# Mutating a minibinder against a bacterial Knr4/Smi1-like protein

The target was a bacterial Knr4/Smi1-like domain-containing protein.

Target sequence: MASIVYTIQNLPNLLPLKAASNTEITDAELQLRIRFSDEYKAYLSTFGAIIADGIELTGVAKSEHRNVVPVTKQEWDLNNNVPHTMYVVESTGIDGVIIWQDTSGLIYQTSPGTQPKQIAKSLNDYIIGRTK

Starting binder: MKKKRKNLIELIFYLKRIEKLIQLINKVYKMIKSPKLKELARRLRNYAIKAFKYIRRLIKNGNFTEKAVRFVKRDFKRVESWFEELLEEMAEQ

Predicted complex (target, then binder):
């Protein structure tokens, strides 16, 4: 069991979607022309996407606002400082703070128009830091 | 000048659309029996109210930039997508 799966399973009031198939994950990577980290793939294949207390993560979803593909493309358009090697894992809404991950699993934060700043070594570490 | 006026018109458009969505969300909220869907609707309503207040603040403060309009459009699209998801989940109960 990947660390991210265990951490998310223990979040209070977890609302997961349907687990994403390998085909759905590969299609998302193709549409963005990137590779997801192994951690993000484990998350997608287990939960699809999630909402829990204090956490709303992107994933594979019918709804555009939860779907990593259109959300990432939208945020790339809004901030030219972000390399198109990073994908959005959490959009925190109105204040414009965006959380990104790259293929190696590192986590970055942007504010409107800023360059990405690394804030965690993994999505797992990011979630643990947010919920304590 | 004409760009700034166009931007203001767009901000007012989104303000009115968000307000209408909040009214619809409130009506739908009364119809939901599932605790899970009620919680989703409540979170959507809170987000939509925050978006409404943000747009109103932009208009009040004269912040009619193209960048502000793009962020407001993003916020509106998110509320709209979330509302569509809520309606689909209700239809599938």
């Amino acid at each position: 069991m990947a660390s991210i799966v265990y951490t998310i399973q223990n979040l209070p009031n977890l609302l997961p979607l349907k687990a994403a198939s390998n085909t759905e994950i590969t299609d998302a990577e193709l549409q963005l022309r990137i590779r997801f980290s192994d951690e993000y793939k484990a998350y997608l294949s287990t939960f699809g996407a999630i909402i829990a207390d204090g956490i709303e993560l992107t994933g594979v979803a019918k709804s555009e606002h939860r779907n990593v593909v259109p959300v990432t493309k939208q945020e790339w358009d809004l901030n030219n400082n972000v390399p198109h090697t990073m994908y959005v894992v959490e959009s925190t809404g109105i204040d414009g703070v965006i959380i990104w991950q790259d293929t190696s699993g590192l986590i970055y934060q942007t504010s409107p128009g800023t360059q990405p700043k690394q804030i965690a070594k993994s999505l797992n570490d990011y979630i643990i830091g947010r919920t304590k | 000048m004409k760009k700034k006026r166009k931007n203001l018109i767009e901000l007012i458009f989104y303000l009115k659309r968000i307000e209408k969505l909040i009214q619809l969300i409130n009506k739908v909220y009364k119809m939901i029996k599932s605790p899970k869907l009620k919680e989703l609707a409540r979170r959507l309503r809170n987000y939509a109210i925050k978006a409404f207040k943000y747009i109103r603040r932009l208009i009040k403060n004269g912040n009619f930039t193209e960048k502000a309009v793009r962020f407001v459009k993003r916020d509106f699209k998110r509320v709209e997508s979330w509302f569509e998801e809520l309606l689909e989940e209700m239809a599938e109960q």

All structures and outcomes here were computed, and none was tested experimentally.

## 1. Position 85

The first mutation put arginine in place of Glu85, a helix 3 residue of the binder that hydrogen-bonded to target Ser63 and formed a salt bridge with Arg66. With arginine introduced, predicted binding weakened sharply. No reliable pose emerged, plausibly because one positive charge now faced another.

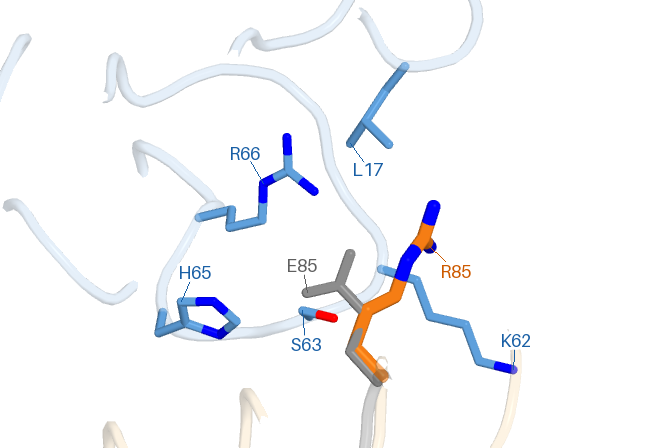
Arginine in place of Glu85, overlaid on the earlier pose near target Ser63, His65 and Arg66, with the old side chain gray, the new one orange and target residues blue. Each close-up shows one of several predicted models, with close polar atoms joined by dashes; a bond that most other predictions lack is treated as absent in the text.

## 2. Positions 51, 71 and 88

Glycine replaced Ala51, which grazed target Ile94; leucine replaced Phe71, which packed against target Leu78 and Pro112; and tyrosine replaced Glu88, which paired with target Lys62. Predicted affinity hardly departed from the starting design's. Leu71 kept only Pro112, and the other two made no lasting contact, suggesting that the lost interactions were dispensable. None was kept.

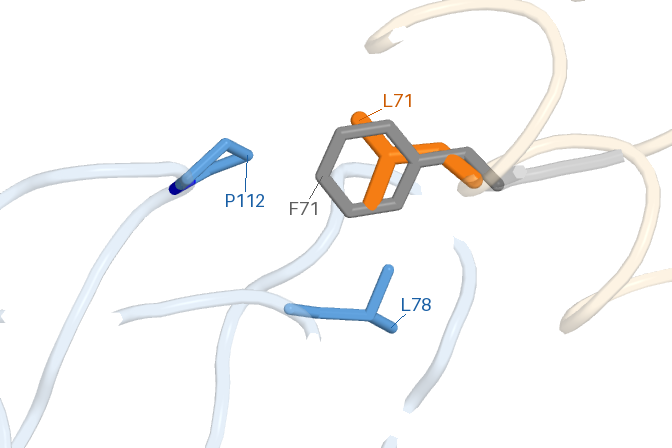
Leucine in place of Phe71, beside target Leu78 and Pro112.

## 3. Position 68

Glutamine went in place of Ala68, which had no steady contact from helix 3. The variant was modelled as binding about as well as the starting design. Glutamine found no partner either, and was set aside.

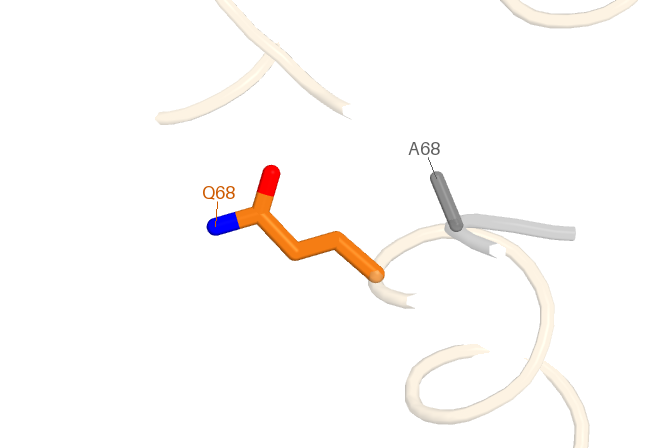
Glutamine in place of Ala68, with no target residue close enough to draw.

## 4. Positions 54, 68 and 70

Glutamine in place of Ala68 returned, with phenylalanine in place of Tyr54, which lay against target Ile94, and lysine in place of Arg70, which bridged to target Asp77 and touched Leu78. Given these mutations, the variant was expected to surpass the starting binder, and it became the working design. Phe54 and Lys70 kept the packing, the salt bridge went, and Gln68 stayed unengaged. Losing a hydroxyl beside an isoleucine may have helped, but that change was not isolated.

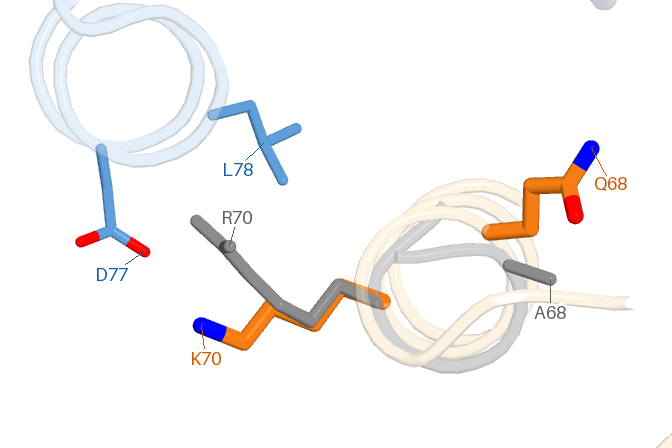
Lysine in place of Arg70 and glutamine in place of Ala68, with target Asp77 and Leu78.

## 5. Position 71

Tyrosine was tried in place of Phe71, against target Leu78 and Pro112. The predicted outcome was no real change in binding. Tyrosine kept that packing and hydrogen-bonded to the backbone of target Leu78 and Gly113, while helix 2 traded contacts. Such bonds may only replace ones to water, and Phe71 stayed.

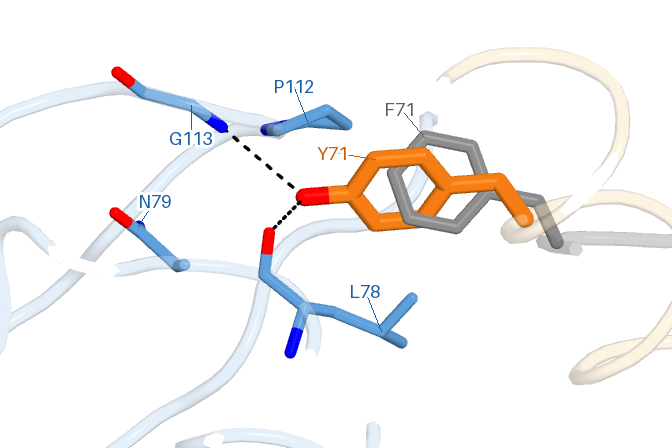
Tyrosine in place of Phe71, among target Leu78, Asn79, Pro112 and Gly113.

## 6. Position 43

Asparagine went in place of Arg43, a helix 2 residue that packed on target Ile51 and Ala52, bonded to the Ala52 backbone and paired with Asp53. With this mutation, predicted binding improved, and it was kept. Asn43 retained Ile51 and bonded to the target's Gly54 backbone. The pose shifted: binder Tyr47 moved from Ile94 to Thr92 and Gly93, Lys50 reached the Thr92 backbone, and Phe54 and Lys70 lost their packing. The shorter side chain probably let helix 2 settle differently.

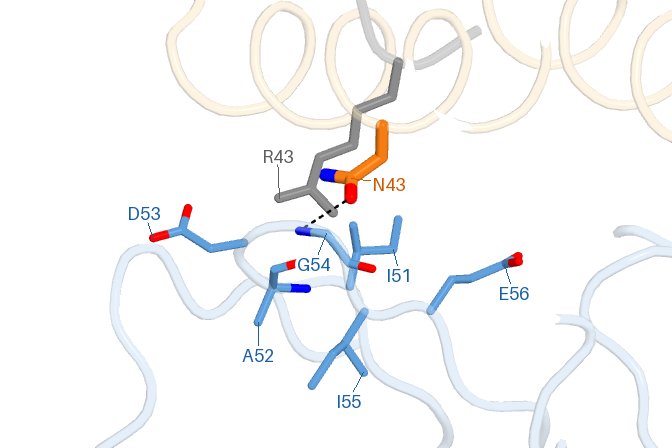
Asparagine in place of Arg43, along target Ile51 to Glu56.

## 7. Positions 43, 47 and 85

This trial put glutamate in place of the new Asn43, serine in place of Tyr47 on the target's Thr92–Gly93 loop, and arginine in place of Glu85, beside target Ser63, His65 and Arg66. Predicted affinity fell far below the working design's, with no dependable pose. Arg85 had done as much alone, so the other two could not be judged. All were dropped.

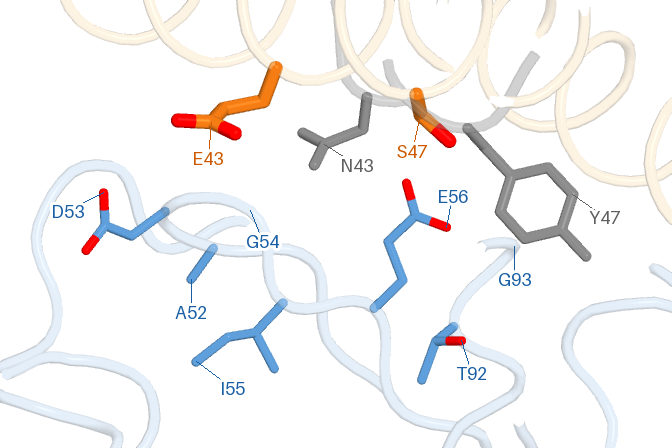
Glutamate in place of Asn43 and serine in place of Tyr47, near target Ala52 to Glu56, Thr92 and Gly93.

## 8. Position 85

Histidine went in place of Glu85, which now hydrogen-bonded to target Ser63 and His65 while pairing with Arg66. The variant was a much weaker binder in the prediction, and could not be placed confidently. Histidine can hydrogen-bond but has no negative charge, so avoiding repulsion was apparently not enough.

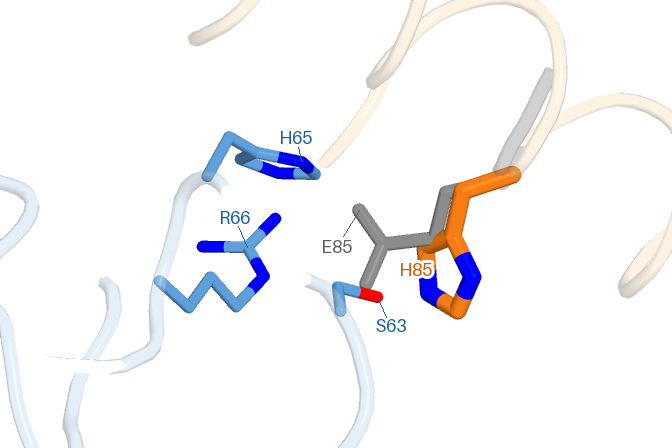
Histidine in place of Glu85, overlaid on the earlier pose by target Ser63, His65 and Arg66.

## 9. Positions 36, 50 and 57

Along helix 2, methionine replaced Lys36, which touched target Leu15; phenylalanine replaced Lys50, which bonded to the target's Thr92 backbone and lay across Gly93 and Ile94; and lysine replaced Arg57, the partner of target Asp95. The variant was expected to fall far short of the working design, and was discarded. Its pose was uncertain. Phenylalanine cannot donate Lys50's hydrogen bond, making it a suspect, though not an isolated one.

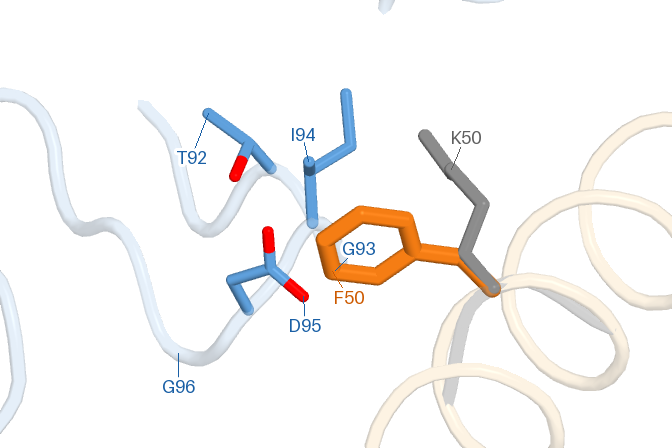
Phenylalanine in place of Lys50, overlaid on the earlier pose along target Thr92 to Gly96.

## 10. Position 40

Methionine was tried in place of Leu40, which only brushed target Ile51 and Arg66. The computed outcome was a large loss of binding, with no trustworthy pose. Such light contacts did not explain it, and leucine stayed.

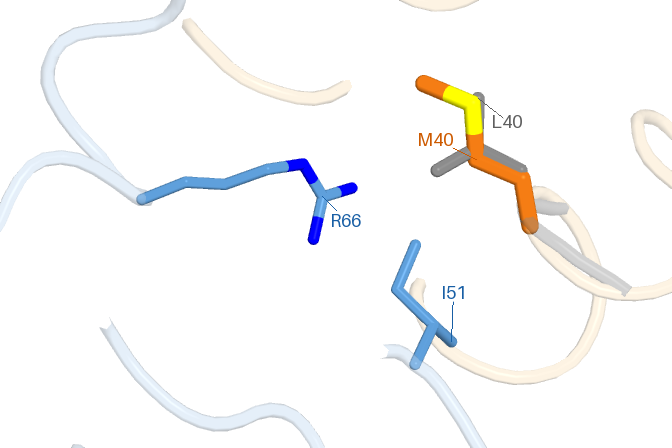
Methionine in place of Leu40, overlaid on the earlier pose near target Ile51 and Arg66.

## 11. Position 85

Leucine went in place of Glu85, facing target Ser63, His65 and Arg66. Once it was introduced, predicted binding weakened greatly and the pose was again unresolved. Positive, polar and hydrophobic replacements had now fared alike, pointing to a need for the carboxylate.

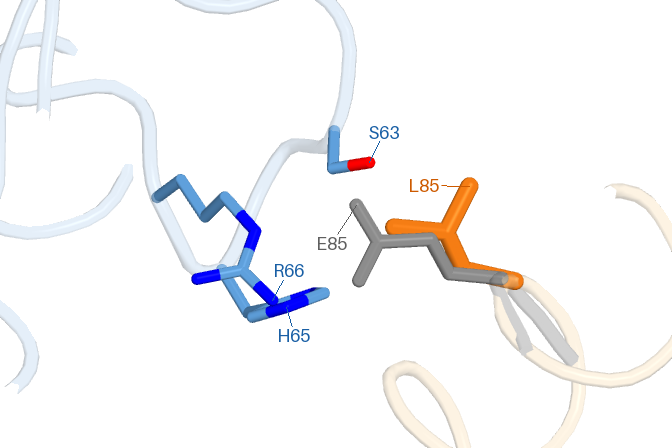
Leucine in place of Glu85, overlaid on the earlier pose by target Ser63, His65 and Arg66.

## 12. Position 50

Arginine went in place of Lys50, on the target's Thr92–Ile94 loop. Predicted affinity improved on the working design, and the mutation was carried forward. Arg50 preserved lysine's contacts and took over a salt bridge to target Glu56 from binder Arg78. Binder Tyr47 gained a hydrogen bond to Ser91, and Arg74 reached Ile98 and the Gly96 backbone. The broad guanidinium group probably served loop and acid together.

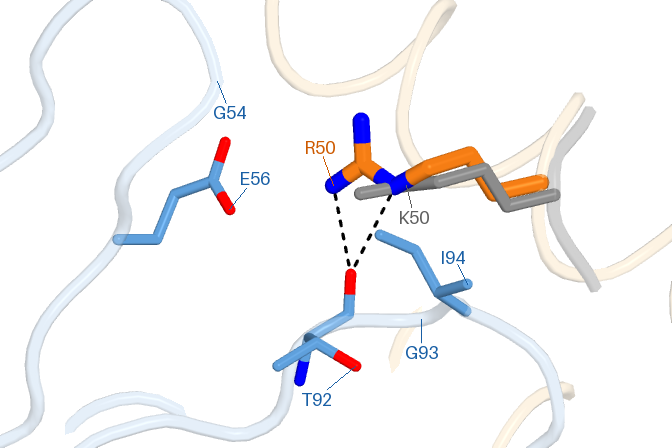
Arginine in place of Lys50, with target Gly54, Glu56 and Thr92 to Ile94.

## 13. Positions 39, 57 and 70

Aspartate replaced Glu39, which packed on target Asn13 and Leu15 near the like-charged Asp53; lysine replaced Arg57, paired with target Asp95; and glutamine replaced Lys70, which grazed target Leu78. This variant was a weaker predicted binder and was dropped. Lys57 and Gln70 kept their predecessors' contacts, but Asp39 scarcely reached Asn13, and several gains from trial 12 vanished. Lost reach at position 39 may have contributed.

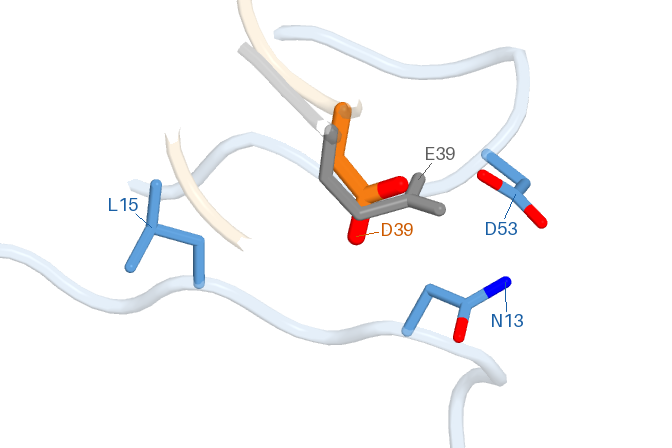
Aspartate in place of Glu39, near target Asn13, Leu15 and Asp53.

## 14. Position 42

Tyrosine went in place of Arg42, which formed a salt bridge with target Asp53. Given this mutation, the variant was expected to bind far less well than the working design. Tyrosine only skimmed Asp53, binder Glu39 lost Leu15, and Tyr47 lost Ser91. Arg42 was likely needed to offset an acid lying so near Glu39.

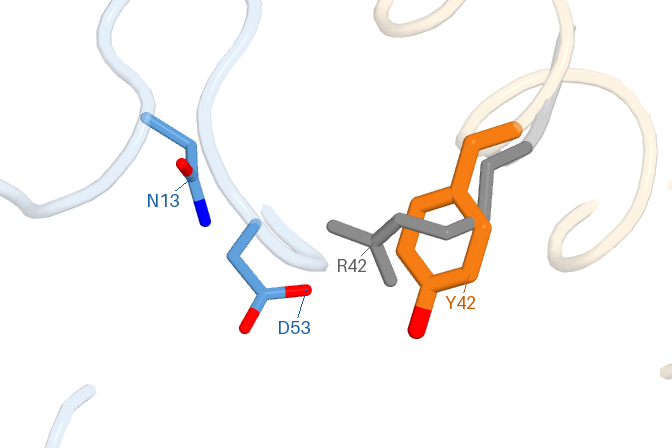
Tyrosine in place of Arg42, near target Asn13 and Asp53.

## 15. Position 82

Serine went in place of Trp82, which packed from helix 3 against target Glu56 and His65. The predicted outcome was a gain in binding, and serine was kept. It still touched His65, while Glu56 switched from binder Arg50 back to Arg78, and both Tyr47 and Arg78 left Ser91. The bulky indole may have crowded this polar patch.

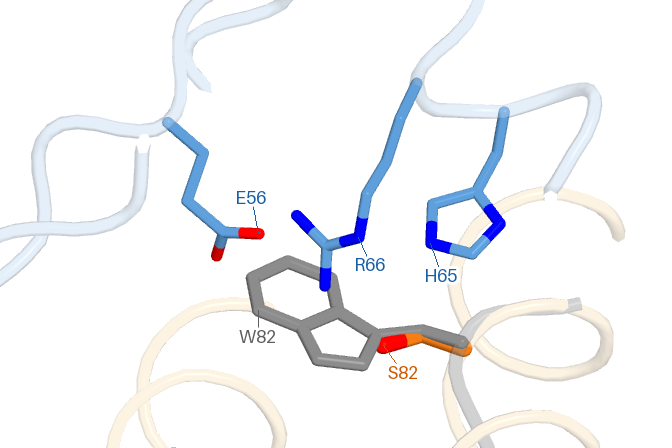
Serine in place of Trp82, with target Glu56, His65 and Arg66.

## 16. Positions 54, 71 and 74

Tyrosine replaced Phe54, now on target Asp95 and Gly96; asparagine replaced Phe71, on target Leu78 and Pro112; and leucine replaced Arg74. That arginine paired with target Glu75, bonded to the Gly96 backbone and packed against Gln74, Leu78 and Ile98. With these introduced, predicted binding dropped steeply, no convincing pose remained, and none was kept. Losing Arg74's polar interactions seemed the likeliest cause, although it was not tested alone.

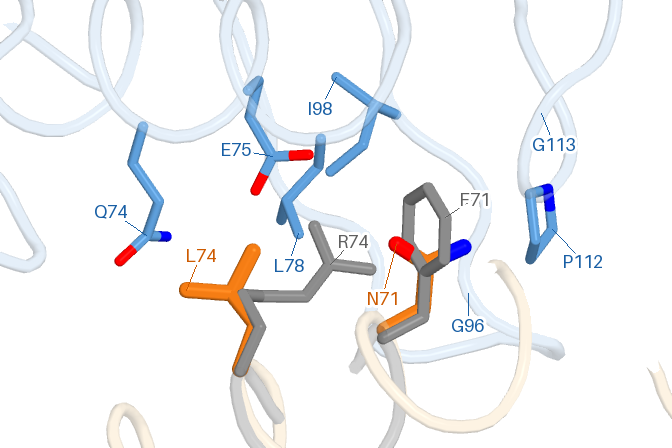
Leucine in place of Arg74 and asparagine in place of Phe71, overlaid on the earlier pose near target Glu75, Leu78, Gly96, Ile98 and Pro112.

## 17. Positions 47, 54 and 71

Lysine replaced Tyr47, on target Thr92 and Gly93; tryptophan replaced Phe54, on target Asp95 and Gly96; and tyrosine replaced Phe71, on target Leu78 and Pro112. Predicted affinity stayed about level, so the working design stood. Trp54 extended to Pro112 and Tyr71 repeated its backbone bonds. Lys47 left the loop and captured Glu56 from binder Arg78, so gains and losses may have cancelled.

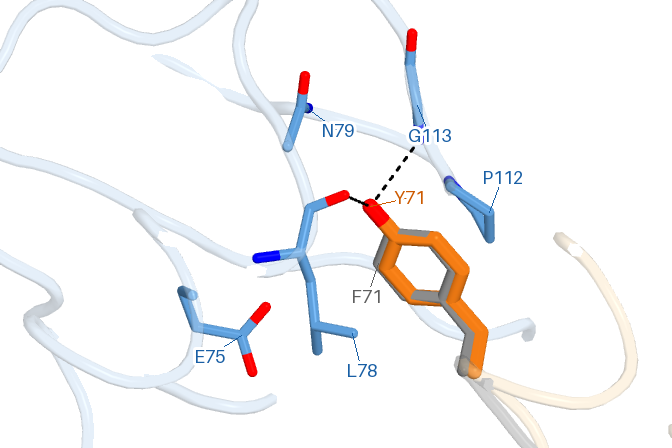
Tyrosine in place of Phe71, with target Glu75, Leu78, Asn79, Pro112 and Gly113.

## 18. Positions 28, 47 and 71

Leucine replaced Val28, which made no steady contact from helix 1; phenylalanine replaced Tyr47, on the target's Thr92–Gly93 loop; and alanine replaced Phe71, on target Leu78 and Pro112. The variant was a stronger predicted binder and became the working design. Leu28 stayed clear of the target, Phe47 kept the loop packing, and Ala71 touched only Pro112. Binder Lys67 now reached Pro112, Gly113 and the Leu78 backbone, perhaps using the vacated space, though no single mutation could be credited.

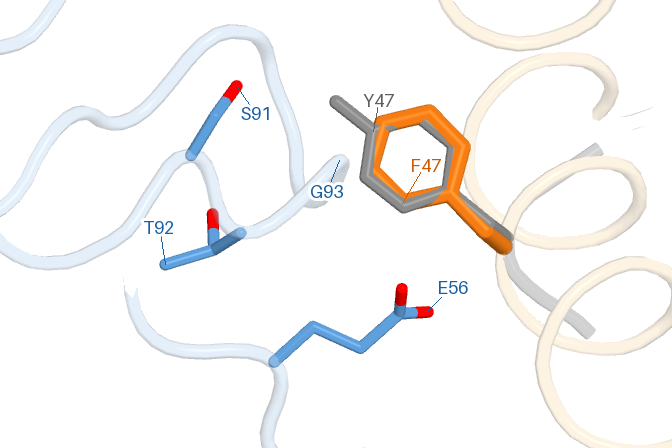
Phenylalanine in place of Tyr47, near target Glu56 and Ser91 to Gly93.

## 19. Position 46

Isoleucine went in place of Asn46, a helix 2 residue without a steady partner. The variant was expected to roughly equal the working design, and was not adopted. Ile46 packed on target Asp53 and Gly54 and its neighbours gained contacts, but binder Arg74 lost Gly96 and Ile98, possibly offsetting them.

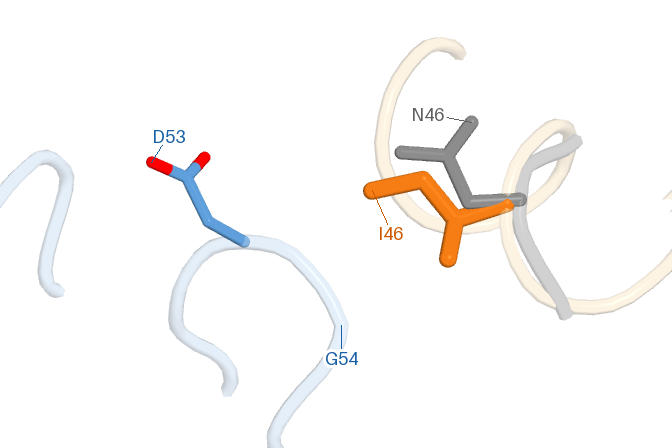
Isoleucine in place of Asn46, beside target Asp53 and Gly54.

## What the predictions favor

The best design came from trial 18, with a confidently modelled interface and far better predicted binding than the start. It carried Leu28, Asn43, Phe47, Arg50, Phe54, Gln68, Lys70, Ala71 and Ser82.

Final binder: MKKKRKNLIELIFYLKRIEKLIQLINKLYKMIKSPKLKELARNLRNFAIRAFKFIRRLIKNGNFTEKQVKAVKRDFKRVESSFEELLEEMAEQ

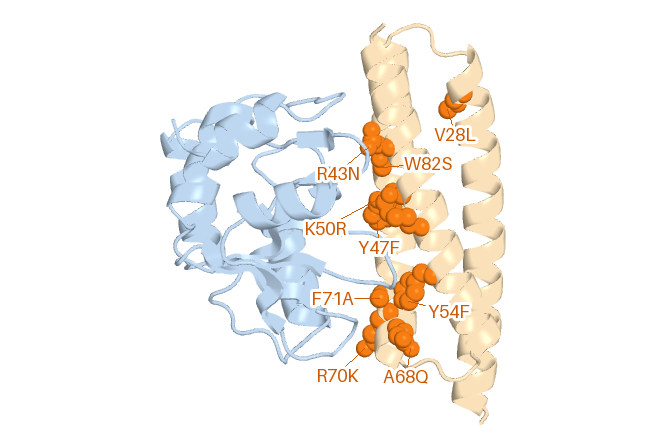
The final complex, with the target pale blue, the binder pale orange and side chains that differ from the start as orange spheres.

The predictions favored charge complementarity along binder helices 2 and 3, most clearly glutamate at 85 for target Ser63, His65 and Arg66, and arginine at 42 for target Asp53. Arginine beat lysine at 50, against the target's Thr92–Ile94 loop. With less direct evidence, they supported arginines at 57, 74 and 78 for target Asp95, Glu75 and Glu56.

Smaller polar residues were preferred at two binder positions: asparagine at 43, by the target's Gly54 backbone, and serine at 82, by target His65. Phenylalanines at 47 and 54 suited the target's Thr92–Gly96 loop, and alanine sufficed at 71 with Lys67 reaching target Pro112, though these arrived in combinations.

The changes to avoid were removing the charge at 85 or 42, putting methionine at 40 and, less certainly, shortening Glu39 or making 50 or 74 hydrophobic. Extra contacts at 46 or 71 brought no predicted benefit.